# Reading side-chain swaps in a minibinder for MraZ

The starting design is a 64-residue minibinder modelled against MraZ, a transcriptional regulator from Acetobacteraceae.

Target sequence: MILRPSHTLPCVEAWPSAVFAHLTQPLDRLDMFSDEHDDLAAALYADAYPIDPDREGRIILPDFLREHAGLTDSATAAFMGVGRTFQIWEPKAAEQRRAEARLRSRRISLPTSQSGGAQ

Starting binder sequence: GPPPLSIRLNLEVELAPALDENGREVLAITPRALVDALRAAGYRFPSEDEAYAEVRRMLREAAQ

Modelled complex:
């Protein structure tokens, strides 16, 4: 899997390697010796940390990622699923994020176009 | 249909102390902590062995 700091949220993003490979597909269309290729590659990979479980199945959470998520002094981390990825958060910050998301959902109310089929 | 499993996970996972290759103290996410978090969230496993096998499968799938 690929770990990276979120640039917008105080969390760590966890990407399945196959999902992250789709994010990097545009690099294959660029001249590999071009400045455009190098700039895009730097943007995609600069903060990406590839990690696999060790022999004991443990995933080490690197210090720079723990610091980004505010986990330096935390005994626990909150995991939140987001589509095909997940996020690793400080638990109080995760609860605040979930509360904000619930509030935004209640404010955005759209009528369904079909009562029988669209849920 | 139902949303992907990753969308439904809201887990609190204990961070365990570990030593890296240089003997430095780091924090790690362990299979035990993931199993315990899944149980606390109401997930049920037929046996201890199946619980660890499922967690290893989930991590392997995420690593792909």
């Amino acid at each position: 899997m690929i770990l990276r700091p979120s640039h917008t949220l105080p969390c760590v993003e966890a990407w399945p390697s196959a999902v992250f490979a789709h994010l990097t597909q545009p690099l294959d269309r660029l001249d590999m010796f071009s400045d455009e290729h190098d700039d895009l590659a730097a943007a995609l990979y600069a903060d990406a940390y590839p990690i696999d479980p060790d022999r004991e199945g443990r995933i080490i959470l690197p210090d720079f990622l723990r610091e980004h998520a505010g986990l330096t002094d935390s005994a626990t981390a909150a995991f939140m699923g987001v589509g095909r990825t997940f996020q690793i958060w400080e638990p109080k910050a995760a609860e605040q994020r979930r509360a904000e998301a619930r509030l935004r959902s209640r404010r955005i109310s759209l009528p369904t176009s079909q009562s029988g089929g669209a849920q | 249909g139902p949303p992907p499993l990753s969308i439904r996970l809201n887990l609190e996972v204990e961070l365990a102390p570990a030593l890296d290759e240089n003997g430095r103290e780091v924090l790690a996410i362990t299979p035990r902590a993931l199993v315990d978090a899944l149980r606390a969230a109401g997930y049920r496993f037929p046996s201890e062995d199946e619980a660890y096998a499922e967690v290893r499968r989930m991590l392997r799938e995420a690593a792909q």

The binder's Leu11, Val13 and Leu15 form backbone hydrogen bonds with target Phe79, Ala77 and Ala75. Its Leu27 and Ile29 pair likewise with target Leu61 and Ile59, and its C-terminal end meets target Ser17 and Ala18.

Every structure and binding verdict here comes from computation, with nothing measured experimentally. Each variant is built from and compared with the incumbent, the best design so far. Swaps always refer to binder positions.

## P31F and A63V

Q: Pro31, in the binder's first helix, rests on target Gly57, while Ala63's backbone hydrogen-bonds to target Ser17. How do larger side chains fare?

A: The variant ranks lower and cannot be placed confidently on the target. Crowding at either site is plausible, but unproven.

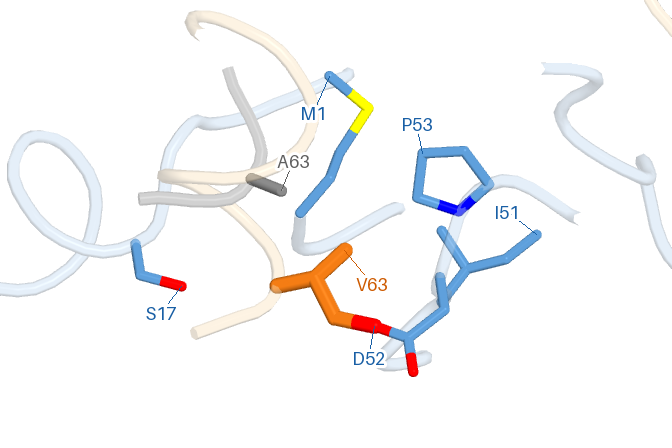
A63V near target Met1, Ser17 and Asp52, with the old side chain gray, the new one orange and target residues blue. Only one of the repeated predictions is pictured each time, with dashes for its possible hydrogen bonds; the text goes by what most predictions agree on, which may be fewer bonds.

## V13I and L15Y

Q: Besides pairing backbones, binder Val13 touches target Phe79, and Leu15 lies against target Ala75, Thr76 and Ala77. What happens when both grow?

A: The pair is expected to hurt, and the binding arrangement becomes uncertain. Closely paired strands may leave little room for extra bulk.

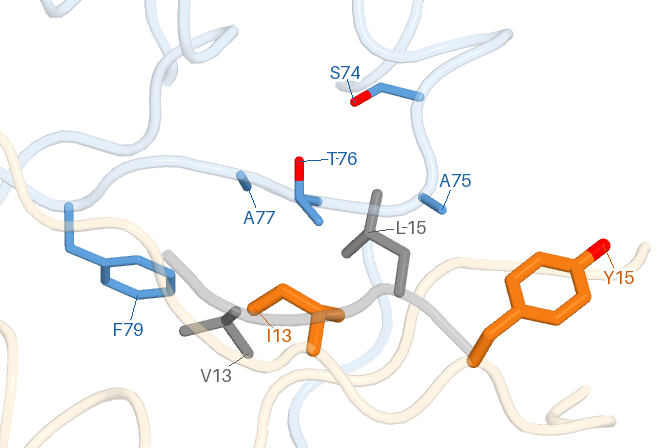
L15Y and V13I beside target Ala75, Thr76, Ala77 and Phe79.

## V13T and I29L

Q: Binder Val13 and Ile29 both lean on target Phe79. What follows from similarly sized replacements?

A: This variant ranks lower, with no dependable docking. Threonine brings a hydroxyl to a nonpolar contact and leucine shifts a branch point; either could spoil the fit.

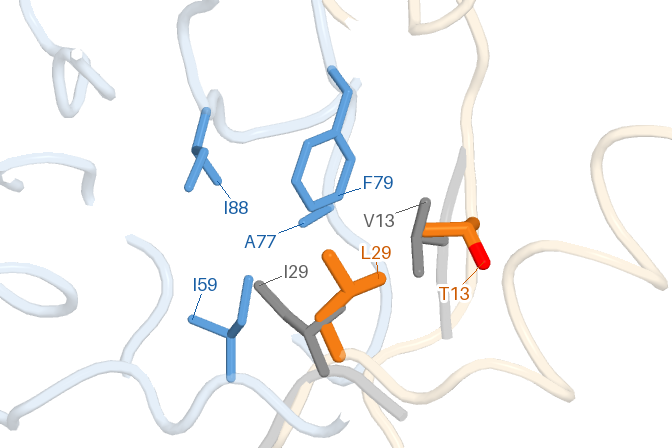
I29L and V13T with target Ile59, Ala77 and Phe79.

## L11F, E12A and L27I

Q: Binder Leu11 pairs with target Phe79, Glu12 grazes target Ala77, Ala78 and Pro91, and Leu27 pairs with target Leu61 while touching Arg66. Do these strand swaps matter?

A: The rank holds about level, so the incumbent stays. Binder Phe11 and Leu34 now touch target Phe79, and Ile27 keeps leucine's contacts. The preserved backbone pairing may explain the tolerance.

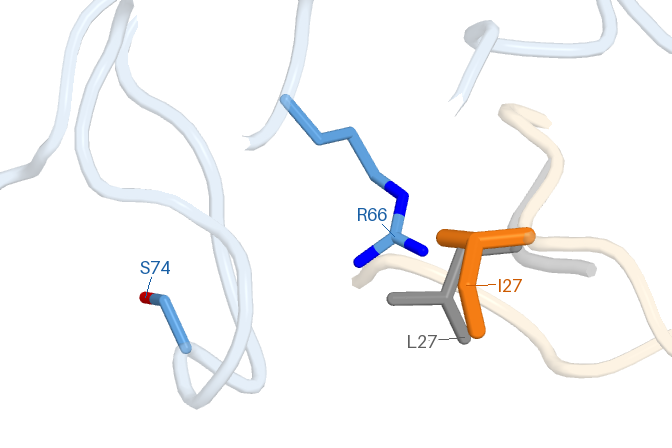
L27I beside target Arg66 and Ser74.

## N10L and P31G

Q: Binder Asn10 sits against target Arg98, and Pro31 against target Gly57. What do leucine and glycine bring?

A: They are expected to hurt; no reliable complex emerges. Glycine may loosen the binder's first helix, though leucine's part cannot be separated out.

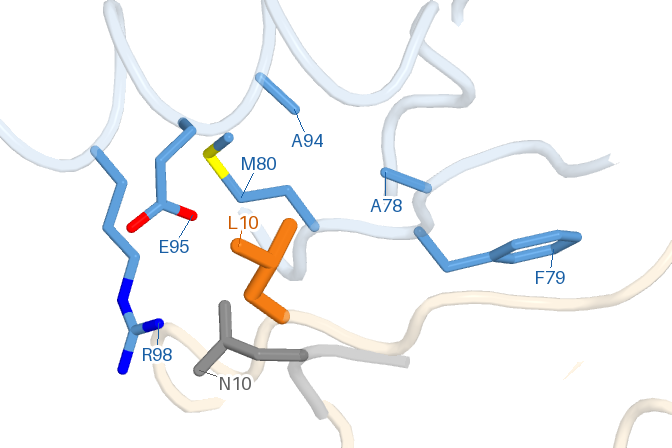
N10L near target Met80, Ala94, Glu95 and Arg98.

## N10K and L15Y

Q: Binder Asn10, touching target Arg98, becomes lysine, and Leu15, on target Ala75 to Ala77, becomes tyrosine. Where does this rank?

A: It ranks lower, and its placement is unresolved. Lysine might repel the arginine, but tyrosine has now appeared in both this setback and an earlier one.

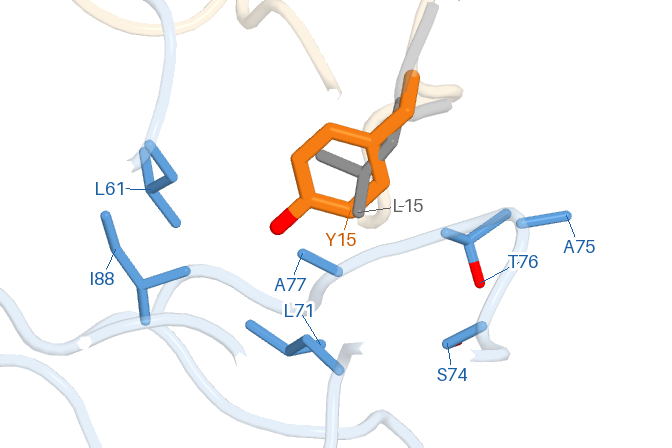
L15Y among target Leu61, Leu71, Ala75 and Ala77.

## E14R and L59H

Q: Binder Glu14 only brushes target Ala75 and Thr76. Leu59, in the second helix, skims target Met1, Pro53, Gly57 and Ile59. What do arginine and histidine do?

A: The ranking scarcely moves, and neither is kept. Arg14 stays peripheral, His59 settles against target Pro53 and Ile59, and binder Glu12 gains contacts with target Thr76 and Pro91. Extra contacts evidently need not raise the rank.

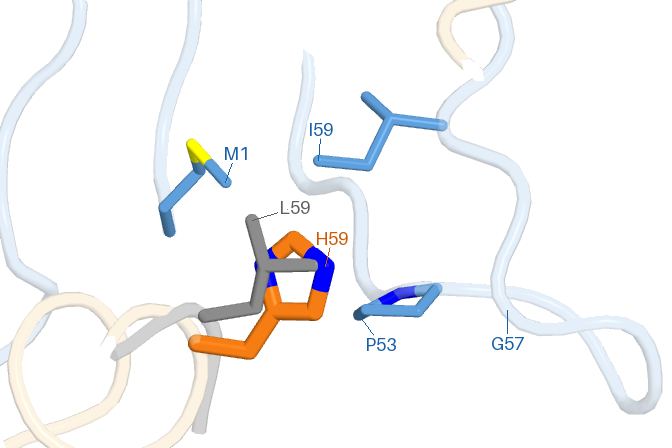
L59H with target Met1, Pro53, Gly57 and Ile59.

## E61D and Q64H

Q: Binder Glu61 has no lasting target partner, while Gln64 makes a backbone hydrogen bond with target Ala18. What comes of swapping both?

A: The variant roughly ties, leaving the incumbent in place. Asp61 stays unengaged, His64 loses the bond, and binder Ile29 picks up target Leu61. The terminal bond appears dispensable here.

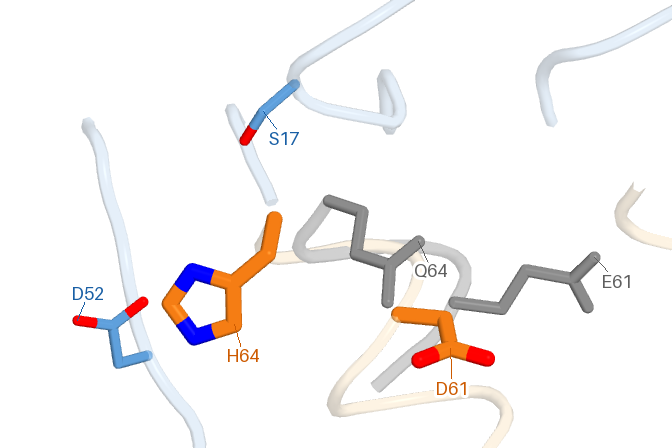
E61D and Q64H with target Ser17 and Asp52.

## L11S and V13I

Q: Binder Leu11 and Val13 pair with target Phe79 and Ala77, respectively. What if one shrinks and the other grows?

A: The variant ranks lower, without a trustworthy position on the target. Serine may weaken the strand, although isoleucine also featured in an earlier loss.

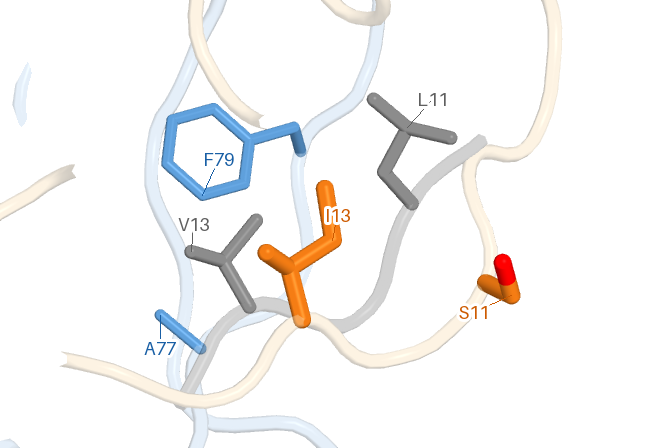
V13I and L11S beside target Ala77 and Phe79.

## A28K, I29W and A62G

Q: Binder Ala28 touches target Ile60, Ile29 pairs with target Ile59 and touches Phe79, and Ala62 pairs with target Ser17. How does this trio of swaps fare?

A: Together they are expected to hurt, leaving the docking in doubt. Tryptophan could crowd the strand pairing, lysine could meet repulsion from target Arg58, and glycine could fray the helix.

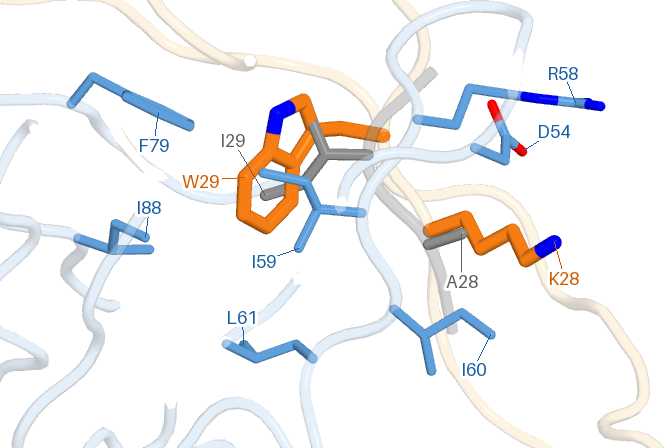
I29W and A28K near target Arg58, Ile59, Ile60 and Phe79.

## E12R and L59F

Q: Binder Glu12 is only loosely near target Ala77, Ala78 and Pro91, as is Leu59 near target Met1, Pro53, Gly57 and Ile59. What about arginine and phenylalanine?

A: This variant ranks higher and becomes the incumbent. Arg12 lies against target Pro91, and Phe59 against target Met1, Ile59 and Phe86. Binder Arg24 gains a salt bridge to target Asp63, while Ala63 loses its bond to target Ser17. Phenylalanine may suit this nonpolar patch better than the more polar histidine, but neither swap is tested alone.

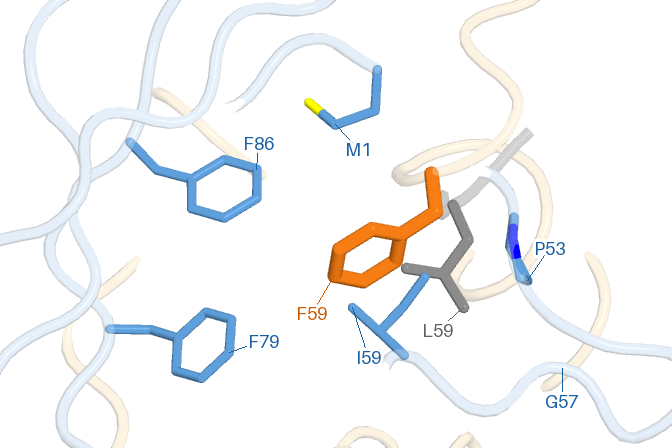
L59F among target Met1, Pro53, Ile59 and Phe86.

## R8M and A62L

Q: In the new incumbent, neither binder Arg8 nor Ala62 holds a consistent target contact. What do larger or less polar residues offer?

A: The variant ranks far higher, and both swaps are kept. Leu62 nestles against target Met1, Pro16 and Phe86 and hydrogen-bonds to Ser17. Met8 takes over binder Leu9's backbone bond with target Gly81. Binder Leu5 reaches target Phe79 and Phe86, and Ser6 pairs with target Val82, though the Arg24 salt bridge disappears. Both binder ends now meet around target Phe86, probably burying more nonpolar surface.

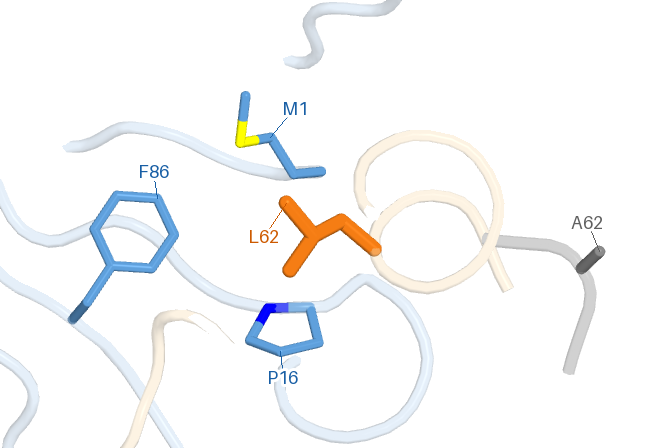
A62L with target Met1, Pro16 and Phe86, the old binder overlaid on the new pose.

## S6T and N10M

Q: Binder Ser6 hydrogen-bonds with target Val82 and Gly83 and touches Arg84 and Thr85. Asn10 now hydrogen-bonds with target Phe79 and Arg98. How do threonine and methionine compare?

A: They are expected to help and are carried forward. Thr6 keeps serine's bonds and adds target Pro16, presumably through its methyl group. Met10 gives up the bond to target Arg98 but lies along Ala94, Glu95 and Arg98, whose carbon-rich portions may suit a flexible nonpolar chain.

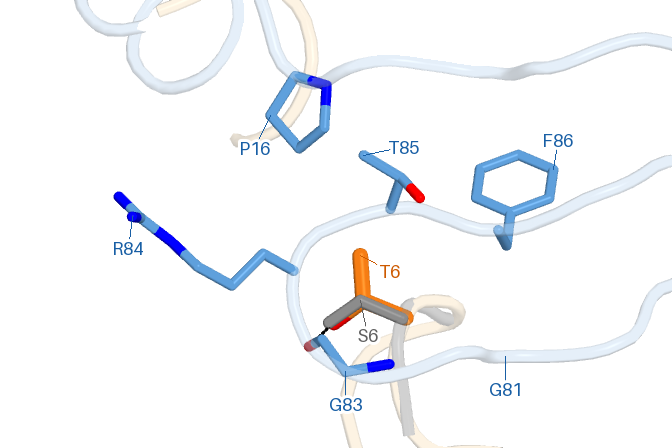
S6T beside target Pro16, Gly83, Arg84 and Thr85.

## T6W and L62I

Q: Binder Thr6 grips the target's Val82 to Thr85 loop, and Leu62 touches target Met1, Pro16 and Phe86. What do tryptophan and isoleucine do?

A: The variant ranks far lower. Trp6 retains only target Arg84, Ile62 only target Met1, and binder Leu5 leaves target Phe86. Tryptophan lacks threonine's hydroxyl and isoleucine branches closer to the backbone than leucine, so both may fit poorly.

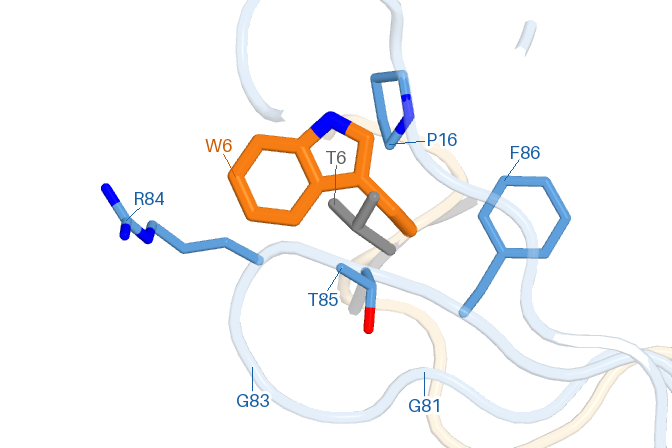
T6W near target Pro16, Gly83, Arg84 and Phe86.

## P2I and E14R

Q: Binder Pro2 has no regular target contact, and Glu14 just grazes target Ala75 and Thr76. Does replacing them register?

A: The rank is essentially unchanged, and the incumbent stands. Both positions remain marginal, which probably explains it, though binder Leu15 adds target Thr76.

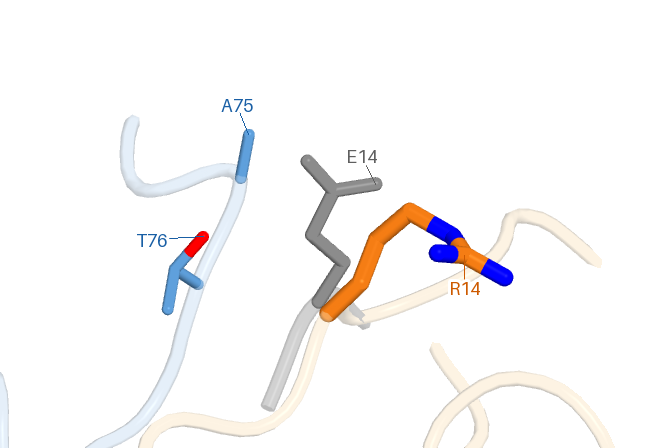
E14R beside target Ala75 and Thr76.

## T6E and I29D

Q: Binder Thr6 bonds to target Val82 and Gly83, while Ile29 rests on target Ile59 and Phe79. What is the effect of acids at both?

A: They are expected to hurt badly, and no convincing binding arrangement remains. Burying aspartate among nonpolar residues is probably costly, and glutamate may be too long to mimic threonine's hydrogen bonding.

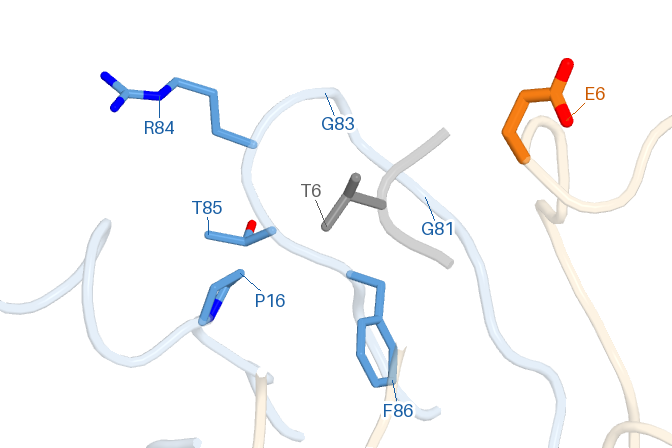
T6E near target Pro16, Gly83 and Arg84, the variant overlaid on the earlier design's pose.

## L5R, I7L and L62V

Q: Binder Leu5 touches target Phe79 and Phe86, Ile7 touches target Gly83, and Leu62 meets target Met1, Pro16 and Phe86. Where do these swaps land?

A: The variant ranks much lower. Arg5 and Leu7 disengage, Val62 merely brushes target Ser17, and binder Thr6 loses its backbone bonds. A charge at position 5 and a shorter chain at 62 plausibly dismantle the nonpolar cluster.

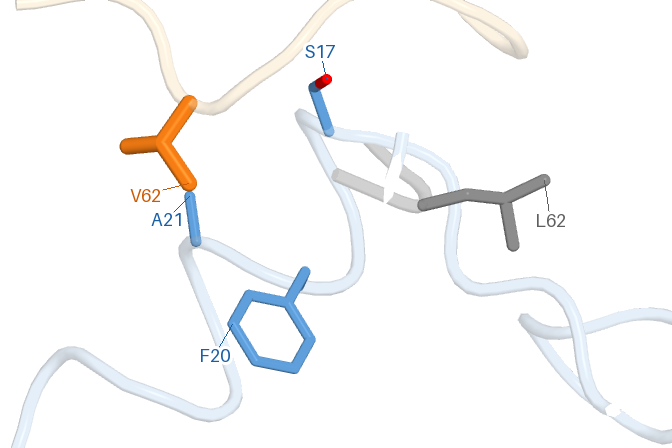
L62V with target Ser17, Phe20 and Ala21, the old binder overlaid on the new pose.

## L5E and T6S

Q: Binder Leu5 lies on target Phe79 and Phe86, and Thr6 holds the target's Val82 to Thr85 loop. What about glutamate and a return to serine?

A: The pair is expected to hurt greatly. Both residues let go, and binder Ile7 and Met8 lose target Gly83 and Gly81. Since serine held this loop earlier, the charge at position 5 is the likelier cause.

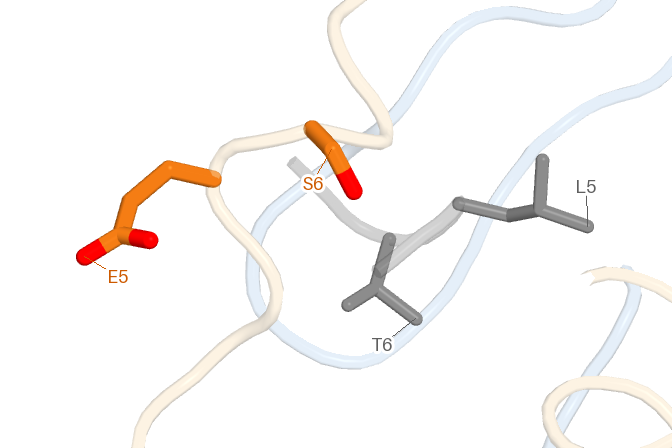
T6S and L5E, the old binder overlaid on the new pose, with no target residue near enough to draw.

## I7Q, L9P and L27M

Q: Binder Ile7 touches target Gly83, Leu9 skims target Phe79 and Gly81, and Leu27 pairs with target Leu61 while touching Arg66. What results?

A: The variant ranks higher and becomes the incumbent. Gln7 and Pro9 make only glancing contact, Met27 keeps leucine's partners, and binder Met10 adds target Ala78. These contacts hardly explain the gain; proline might stiffen the loop.

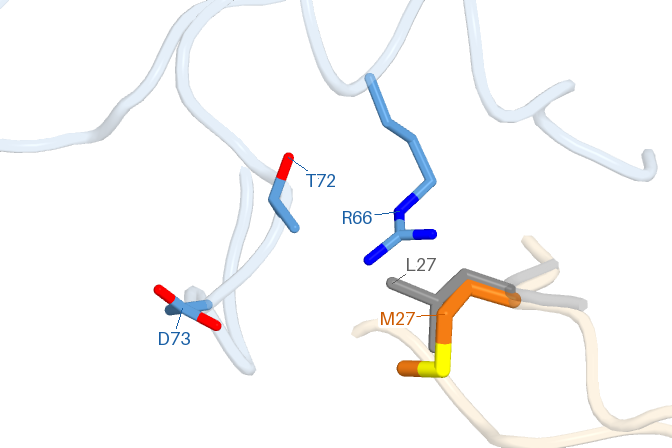
L27M with target Arg66, Thr72 and Asp73.

## The overall best design

That variant ranks far higher than the start, and its predicted interface is confident. It carries S6T, I7Q, R8M, L9P, N10M, E12R, L27M, L59F and A62L.

Final binder sequence: GPPPLTQMPMLRVELAPALDENGREVMAITPRALVDALRAAGYRFPSEDEAYAEVRRMFRELAQ

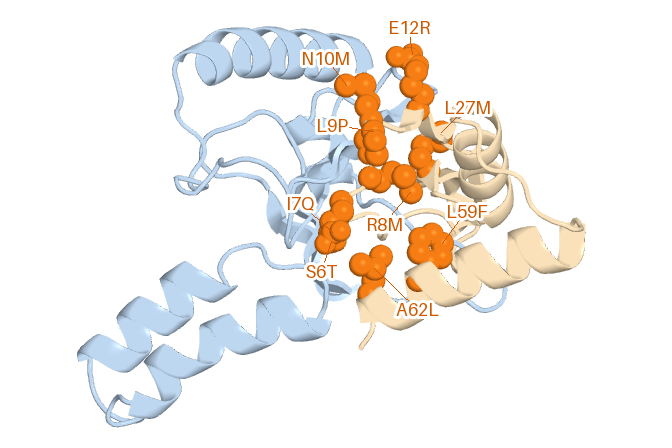
The whole final complex, target pale blue and binder pale orange, with side chains that differ from the start as orange spheres.

## What MraZ wants from a binder

The predictions favor backbone pairing from binder positions 11, 13 and 15 to target Phe79, Ala77 and Ala75, and from 27 and 29 to target Leu61 and Ile59. Binder Val13, Leu15, Ile29 and Pro31 are best left alone, since every variant altering them ranks lower, albeit always alongside other swaps. Position 27 accepts several nonpolar residues, and positions 2, 14, 61 and 64 tolerate the changes tried.

They also favor nonpolar cover for the patch around target Met1, Pro16, Ile59 and Phe86, supplied by binder Leu5, Phe59 and Leu62. Small, hydroxyl-bearing Thr6 suits the target's Val82 to Thr85 loop, Met8 pairs with target Gly81, and flexible Met10 suits the helix bearing target Arg98. On this computed evidence, avoid charge at binder positions 5 and 29, bulky or acidic residues at 6, and valine or isoleucine at 62.